Mutating a nanobody against a bacterial thioredoxin family protein

The target was a bacterial thioredoxin family protein: MDNKLKISTLEELEIILSSQKAVLLYFSTTSCNVGEALEPKIIALINSSFPKISFYSIDINFSPDIAAKFSAFVEPTILVFFEGKETIRKSRNISVFELQETIQRLYNLIFE

The starting nanobody, numbered sequentially along its chain, was: QVQLVESGGGLAKPGGSLRLSCVATGTLGRVVNMGWYRQAPGKDRELVAEIYSRGLIRYADSVKGRFTISRDDAKNAVYLQMSDLKSEDTAVYYCNIFTLRDLGPTRQIVDYWGQGTRVTVSS

Co-folded model of the target and the binder:
């Protein structure tokens, strides 16, 4: 499941952002211990509380053109798109609780 | 600049009623939701009631059946009708309006808070 959720090209990403109402992009590298520890918590949050948000992982080193397009070189970086627009941006010391609170009101607007 | 002006707080007896009002001055962006929060001495701020622009309404369990939230979009106003007041309802009540500002490819969240209105319920 997690391996099928990786995005490597701008073409794939543009299709996803244009076709899906809510998308979370997780930017990291395999060399970032903080990013590796946080990612499972974000996946669990999405699956349990926000099942209509699509999760995608992006490796900054493998896809530097995607990181450049979104200025997402700080790891970890989380971008949440609603209706194709970047609406939430969190980097470095990301609180899962604060992220959940911010997502919840936008999620309720769109899906409830 | 947007400012939230709260009114309607004060002293009430148990079983009594108060109506809180919050009016936004200035121009709001796209409103996501409006709500009321409260903070009692020594406690964290908690949600009391919220109303989404699409009409979804949510209440804290402790106030269900006693409090009613409503809005007036023409006045950029949100109200809280508080009935059957209890001493546990004593707190400072804060109005919140959560908005979005469209910036082209991105959106900015703009979250407005009032200064608070005190509600005291005592015999």
């Amino acid at each position: 499941m997690d391996n099928k959720l990786k995005i490597s090209t701008l073409e794939e990403l543009e299709i996803i952002l244009s076709s899906q109402k809510a998308v979370l992009l997780y930017f990291s590298t395999t060399s970032c211990n903080v990013g590796e520890a946080l990612e499972p918590k974000i996946i669990a949050l999405i699956n349990s509380s926000f099942p209509k948000i699509s999760f995608y992982s992006i490796d900054i080193n493998f896809s530097p053109d995607i990181a450049a397009k979104f200025s997402a070189f700080v790891e970890p970086t989380i971008l949440v798109f609603f209706e194709g627009k970047e609406t939430i941006r969190k980097s470095r010391n990301i609180s899962v609780f604060e992220l959940q609170e911010t997502i919840q009101r936008l999620y309720n607007l769109i899906f409830e | 600049q947007v400012q939230l002006v709260e009114s309607g707080g004060g002293l009430a007896k148990p079983g009594g009623s108060l109506r809180l009002s919050c009016v936004a001055t200035g121009t709001l962006g796209r409103v996501v939701n409006m709500g009321w929060y409260r903070q009692a001495p020594g406690k964290d701020r908690e949600l009391v009631a919220e109303i989404y622009s699409r009409g979804l309404i949510r209440y804290a369990d402790s106030v269900k059946g006693r409090f009613t939230i409503s809005r007036d979009d023409a006045k950029n106003a949100v109200y809280l009708q508080m009935s059957d007041l209890k001493s546990e309802d004593t707190a400072v009540y804060y109005c919140n309006i959560f908005t979005l500002r469209d910036l082209g490819p991105t959106r900015q969240i703009v979250d407005y808070w009032g200064q608070g209105t005190r509600v005291t319920v005592s015999s």

Every structure and every effect on binding described here was computed, not measured.

The first mutant changed the binder's Y to R at position 52 and I to L at position 109. Y52, in CDR2, had rested against target R105, N108 and L109 and hydrogen bonded to N108, while I109, in CDR3, had touched target T87. Judged against the starting design, the predicted hold on the target was far looser. No reliable pose emerged, so the contacts offered no explanation.

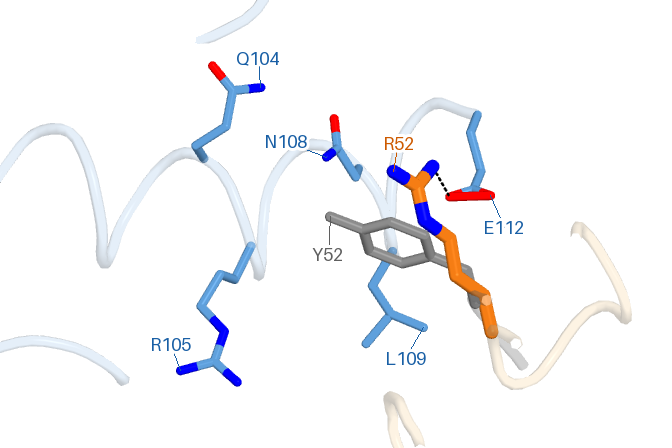
Y to R at position 52, with the old side chain gray, the new one orange, and target residues including R105, N108 and L109 blue. Throughout, dashed lines are the polar contacts of just the one model drawn; the text goes by what most predictions agree on, which may be fewer bonds.

Next came R to L at position 54, where the arginine had touched target L109 and hydrogen bonded to the backbone of L109 and I110. This mutant was expected to bind more weakly than the working design, still the starting sequence. Leucine only grazed target L109, and its side chain's inability to hydrogen bond probably contributed.

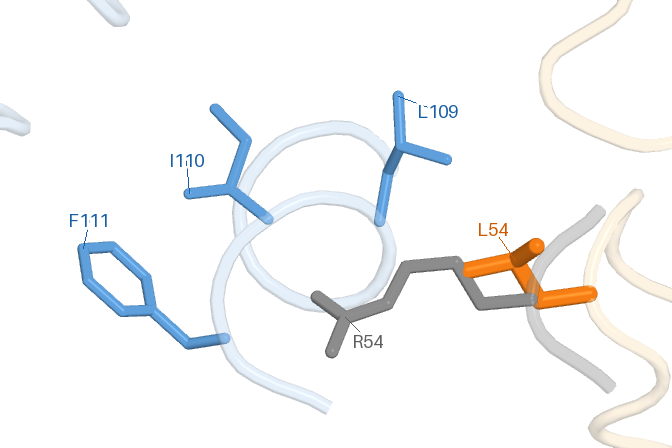
R to L at position 54, beside target L109, I110 and F111.

G to E at position 104 replaced a CDR3 glycine whose backbone had hydrogen bonded to target K85. The mutation made the modelled interaction weaker. Glutamate formed a salt bridge with that lysine, but binder P105 lost its backbone hydrogen bond to target E86. Glycine's flexibility may have suited the loop more than an added charge pair.

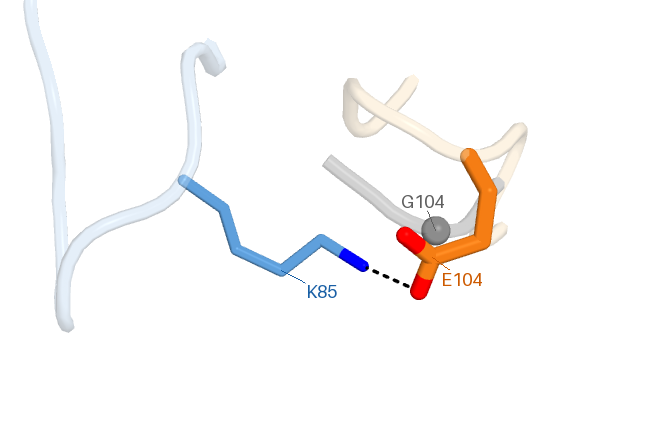
G to E at position 104, beside target K85.

Y to W at position 52 was paired with R to S at position 107. The tyrosine had bonded to target N108; the CDR3 arginine had formed a salt bridge with target E83, touched K85 and T87, and paired backbones with E86. Predicted affinity fell sharply. The mutant could not be placed with confidence, leaving open whether tryptophan's bulk or serine's short reach mattered more.

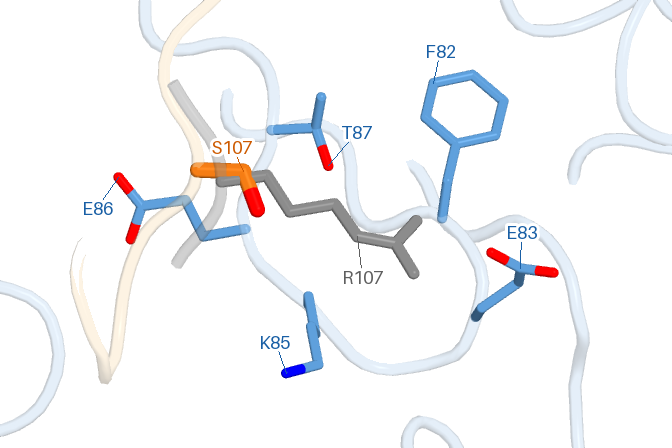
R to S at position 107, overlaid on the earlier design's pose, near target E83, K85, E86 and T87.

Another mutant combined R to I at position 54 with D to E at position 111. R54 had bonded to the target's backbone, and D111, in CDR3, had formed a salt bridge with target R105. With both mutations, the nanobody was predicted to bind far worse. There was no dependable structure to show why.

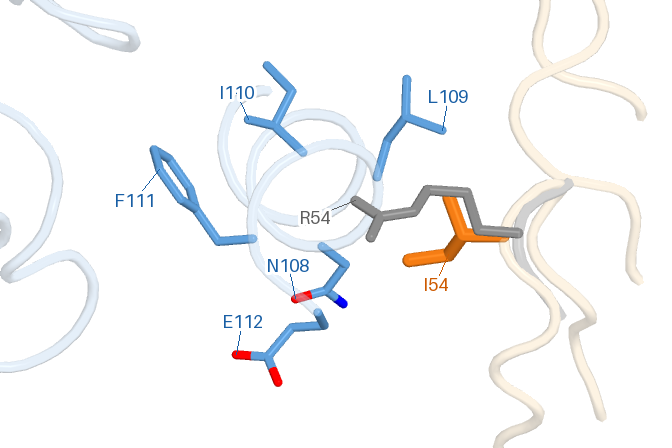
R to I at position 54, overlaid on the earlier design's pose, near target L109, I110 and F111.

Y to L at position 52 came with R to G at position 58, both in CDR2. Y52 had lain against the target's helix, while R58 had only brushed target N108. The computed hold was far looser than the working design's, and the pose was uncertain. All three mutants lacking Y52 had fared badly, which suggested that its ring and hydroxyl mattered, although none changed it alone.

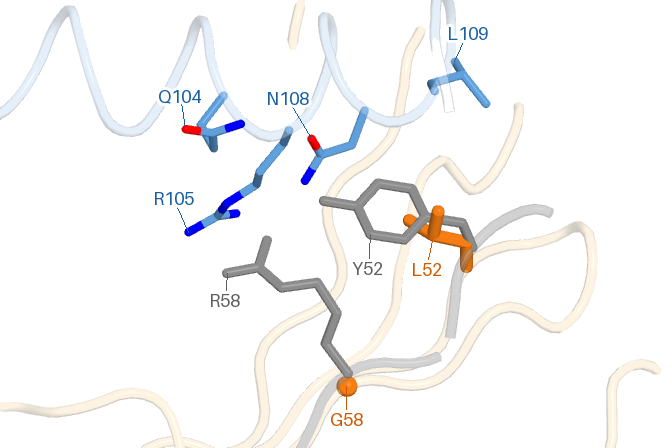
Y to L at position 52 and R to G at position 58, near target R105, N108 and L109.

N to W at position 96 replaced a CDR3 residue that had hydrogen bonded to target R105. Weaker binding was predicted. Tryptophan leaned on that arginine and binder Y37 bonded to it, but binder F98 lost target L106, and binder R54 traded contacts with target L109 and I110 for E112. The large ring probably unsettled the surrounding fit.

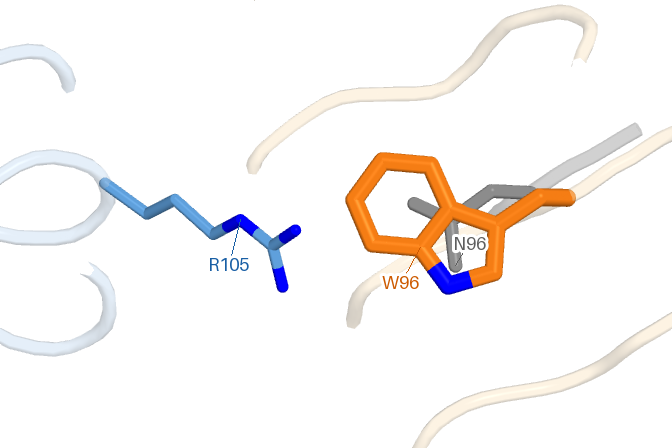
N to W at position 96, beside target R105.

V to T at position 31 was tried with I to P at position 109. V31, in CDR1, had made no lasting contact, and I109 had touched target T87. Together the mutations made the predicted interaction stronger, and this became the working design. T31 also lacked a steady contact, and proline still met target T87. Binder L56 gained contact with target N108, while binder P105 lost its bond to target E86. These contacts did not clearly explain the gain, and neither mutation could be credited alone.

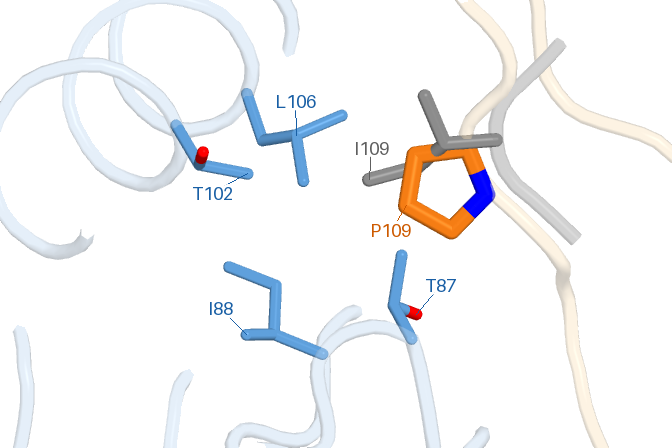
I to P at position 109, near target T87 and L106.

R to Y at position 107 replaced the arginine that had paired with target E83 but also lain close to the like charge of target K85. Predicted affinity rose, and the mutation was kept. Tyrosine lay against target F82, E83, K85 and T87, hydrogen bonded to E83 and preserved the backbone pairing with E86. A neutral ring probably covered this patch without repelling the lysine. Elsewhere, binder T31 reached target L109, while binder Y52 and N96 lost their contacts with target R105.

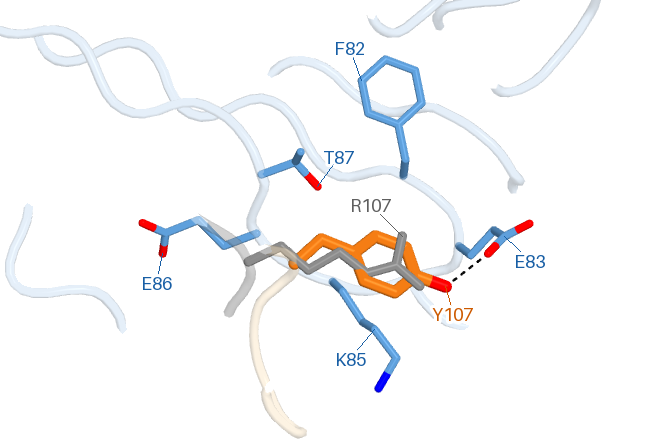
R to Y at position 107, among target F82, E83, K85, E86 and T87.

N to I at position 33 accompanied F to E at position 98. N33, in CDR1, had skimmed target L109, and F98, in CDR3, had covered target R105, L106 and L109. The mutant was expected to bind worse. Isoleucine met target L109, while glutamate left both leucines and formed a salt bridge with target R105, which also gained binder E50 but lost binder D111. The new charge pairs apparently did not repay the lost contacts.

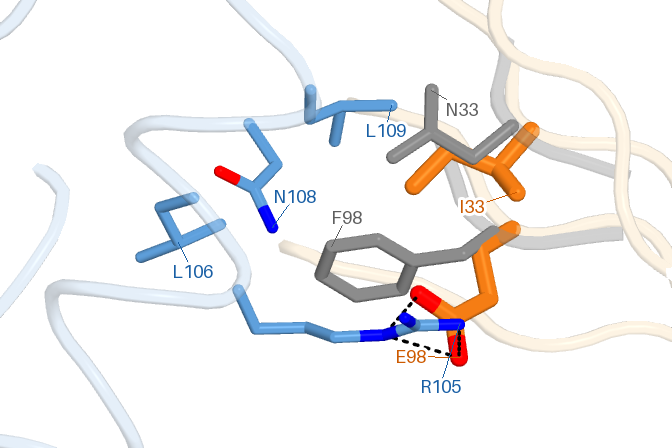
N to I at position 33 and F to E at position 98, near target R105, L106 and L109.

F to I at position 98 then removed the same ring from the target's helix, with no other mutation. Judged against the working design, the modelled hold was looser. Isoleucine kept target L109 but missed R105 and L106, suggesting that this position needed a broad side chain as well as a hydrophobic one.

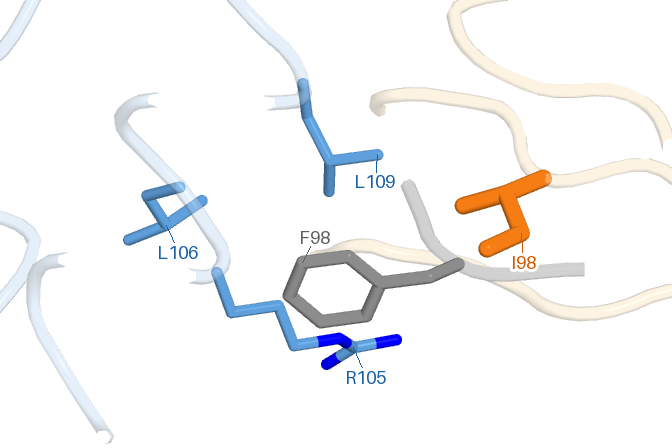
F to I at position 98, beside target R105, L106 and L109.

R to Y at position 58 was combined with T to L at position 106. R58 had scarcely reached target N108, and T106, in CDR3, had rested on target E86. Stronger binding was predicted, and both mutations entered the working design. Y58 made no steady contact, and the new leucine stayed on target E86. Binder S53 now touched target L109 and bonded to its backbone, and binder R54 reached target F111. CDR2 may have settled more snugly, though the responsible mutation was not isolated.

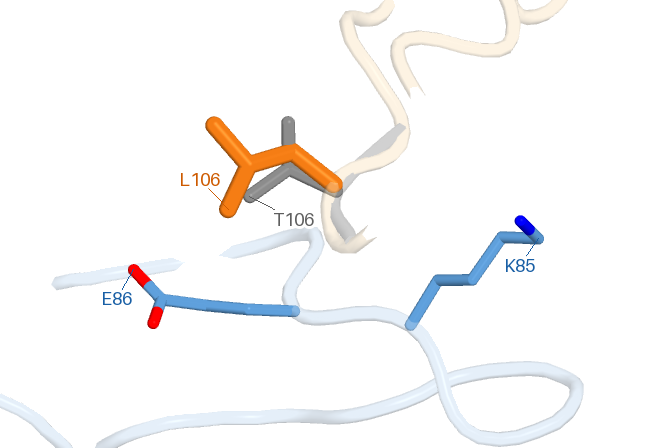
T to L at position 106, beside target K85 and E86.

R to V at position 54 came with L to N at position 56. R54 had lain against target F111 and E112, near the like charge of K21; binder L56 had touched target E112 and paired backbones with it. The mutations made the computed interaction far weaker. Valine kept only target E112, asparagine hardly reached it, and binder Y52 and S53 lost contacts too. Any relief from charge repulsion seemed outweighed by a loosened CDR2.

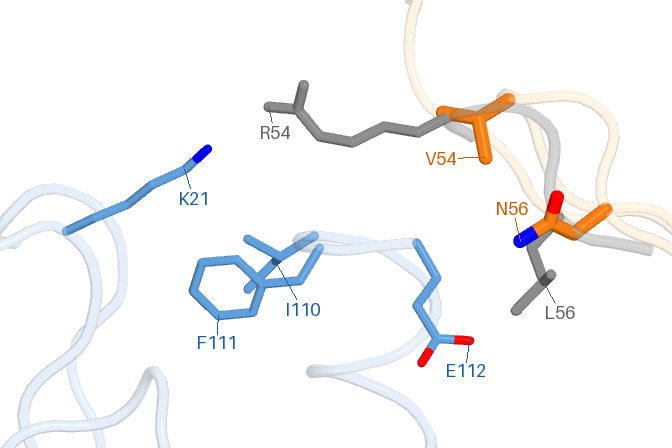
R to V at position 54 and L to N at position 56, near target K21, F111 and E112.

P to T at position 109 replaced a proline that had sat against target T87 and L106. Predicted affinity fell. Threonine kept only target L106, binder T31 and N33 lost target L109, and binder framework residues E46 and L47 met target F97 and E101. The nanobody appeared to have shifted, perhaps because a polar, branched side chain fitted poorly here.

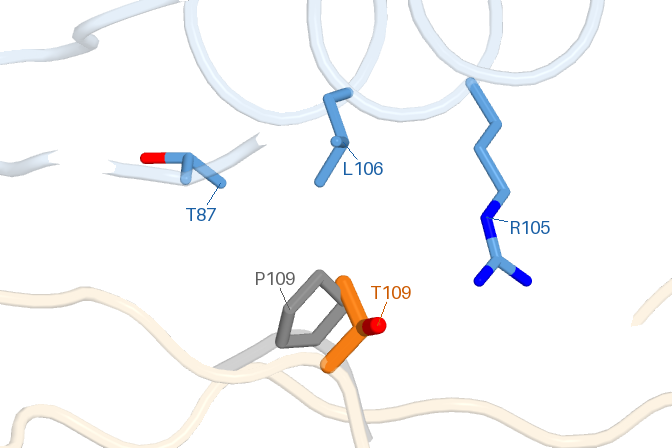
P to T at position 109, near target T87, R105 and L106.

N to S at position 33 was paired with R to G at position 54. N33 had by then been resting on target L109, and R54 on target F111 and E112. The mutant was predicted to bind far worse. Serine bonded to target R105 instead, glycine made no lasting contact, and binder S53 lost its bond to the target's backbone. As with the other replacements of R54, losing its long, polar side chain was a plausible cause.

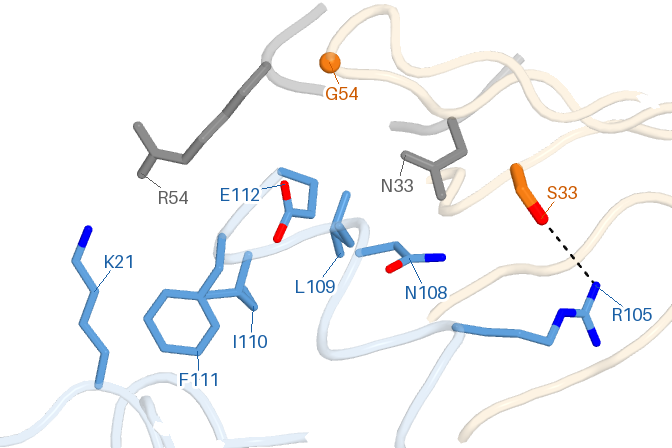
N to S at position 33 and R to G at position 54, near target R105, L109, F111 and E112.

F to L at position 98 and L to V at position 100 shortened two CDR3 side chains. Both had touched target L109, and F98 had also covered target R105 and L106. The predicted hold was far looser than the working design's. L98 kept only target R105, and V100 merely grazed target L106 and L109. The smaller pair probably left this hydrophobic patch poorly covered.

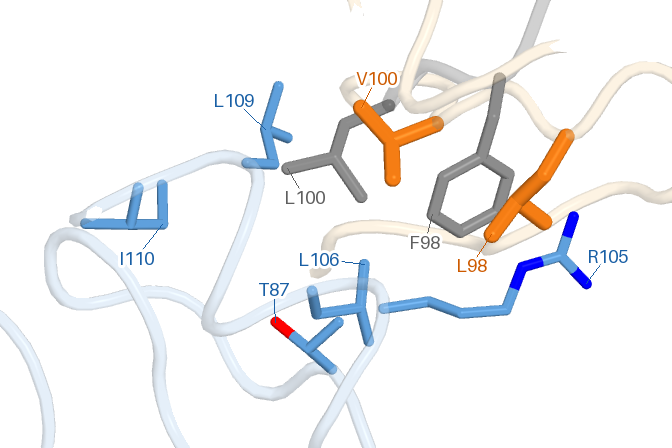
F to L at position 98 and L to V at position 100, near target R105, L106 and L109.

P to A at position 109 again replaced the proline lying against target T87 and L106. Binding was expected to be about on par with the working design, which stayed unchanged. Alanine only brushed target L106, so proline's contacts and rigidity were apparently dispensable.

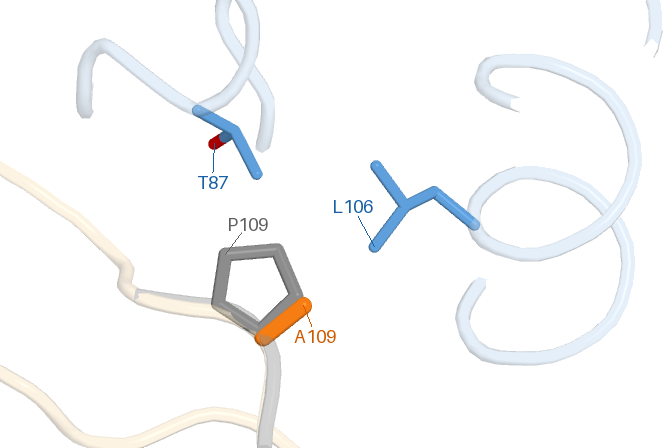
P to A at position 109, beside target T87 and L106.

The best design carried T31, Y58, L106, Y107 and P109, and was predicted to bind far better than the start, with a confidently modelled interface: QVQLVESGGGLAKPGGSLRLSCVATGTLGRTVNMGWYRQAPGKDRELVAEIYSRGLIYYADSVKGRFTISRDDAKNAVYLQMSDLKSEDTAVYYCNIFTLRDLGPLYQPVDYWGQGTRVTVSS

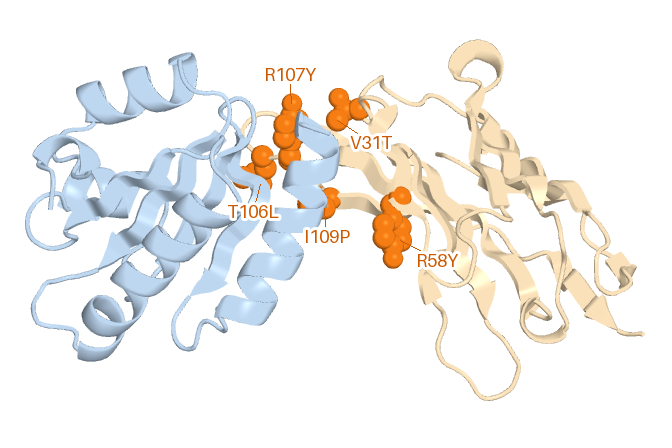
The final complex, with the target pale blue, the binder pale orange, and side chains that differ from the start as orange spheres.

The predictions favored a binder that covered both the target's helix at R105 to L109 and its strand at K85 to T87. On the helix, they favored a broad aromatic ring at binder position 98 with leucine at 100, while binder D111 paired with target R105. Along the strand, they favored tyrosine at binder position 107, the only gain traced to a single mutation, and glycine at 104, while binder D102 paired with target K85. Proline or alanine suited binder position 109. Binder T31, Y58 and L106 arrived in double mutants, so their individual worth remained unknown.

Around target N108 to E112, the predictions favored keeping the binder's aromatic Y52, long R54 and hydrophobic L56, though only R54 was tested alone. They argued against shrinking or charging binder position 98, placing tryptophan at 96 or threonine at 109, and adding salt bridges at the expense of existing packing or backbone hydrogen bonds.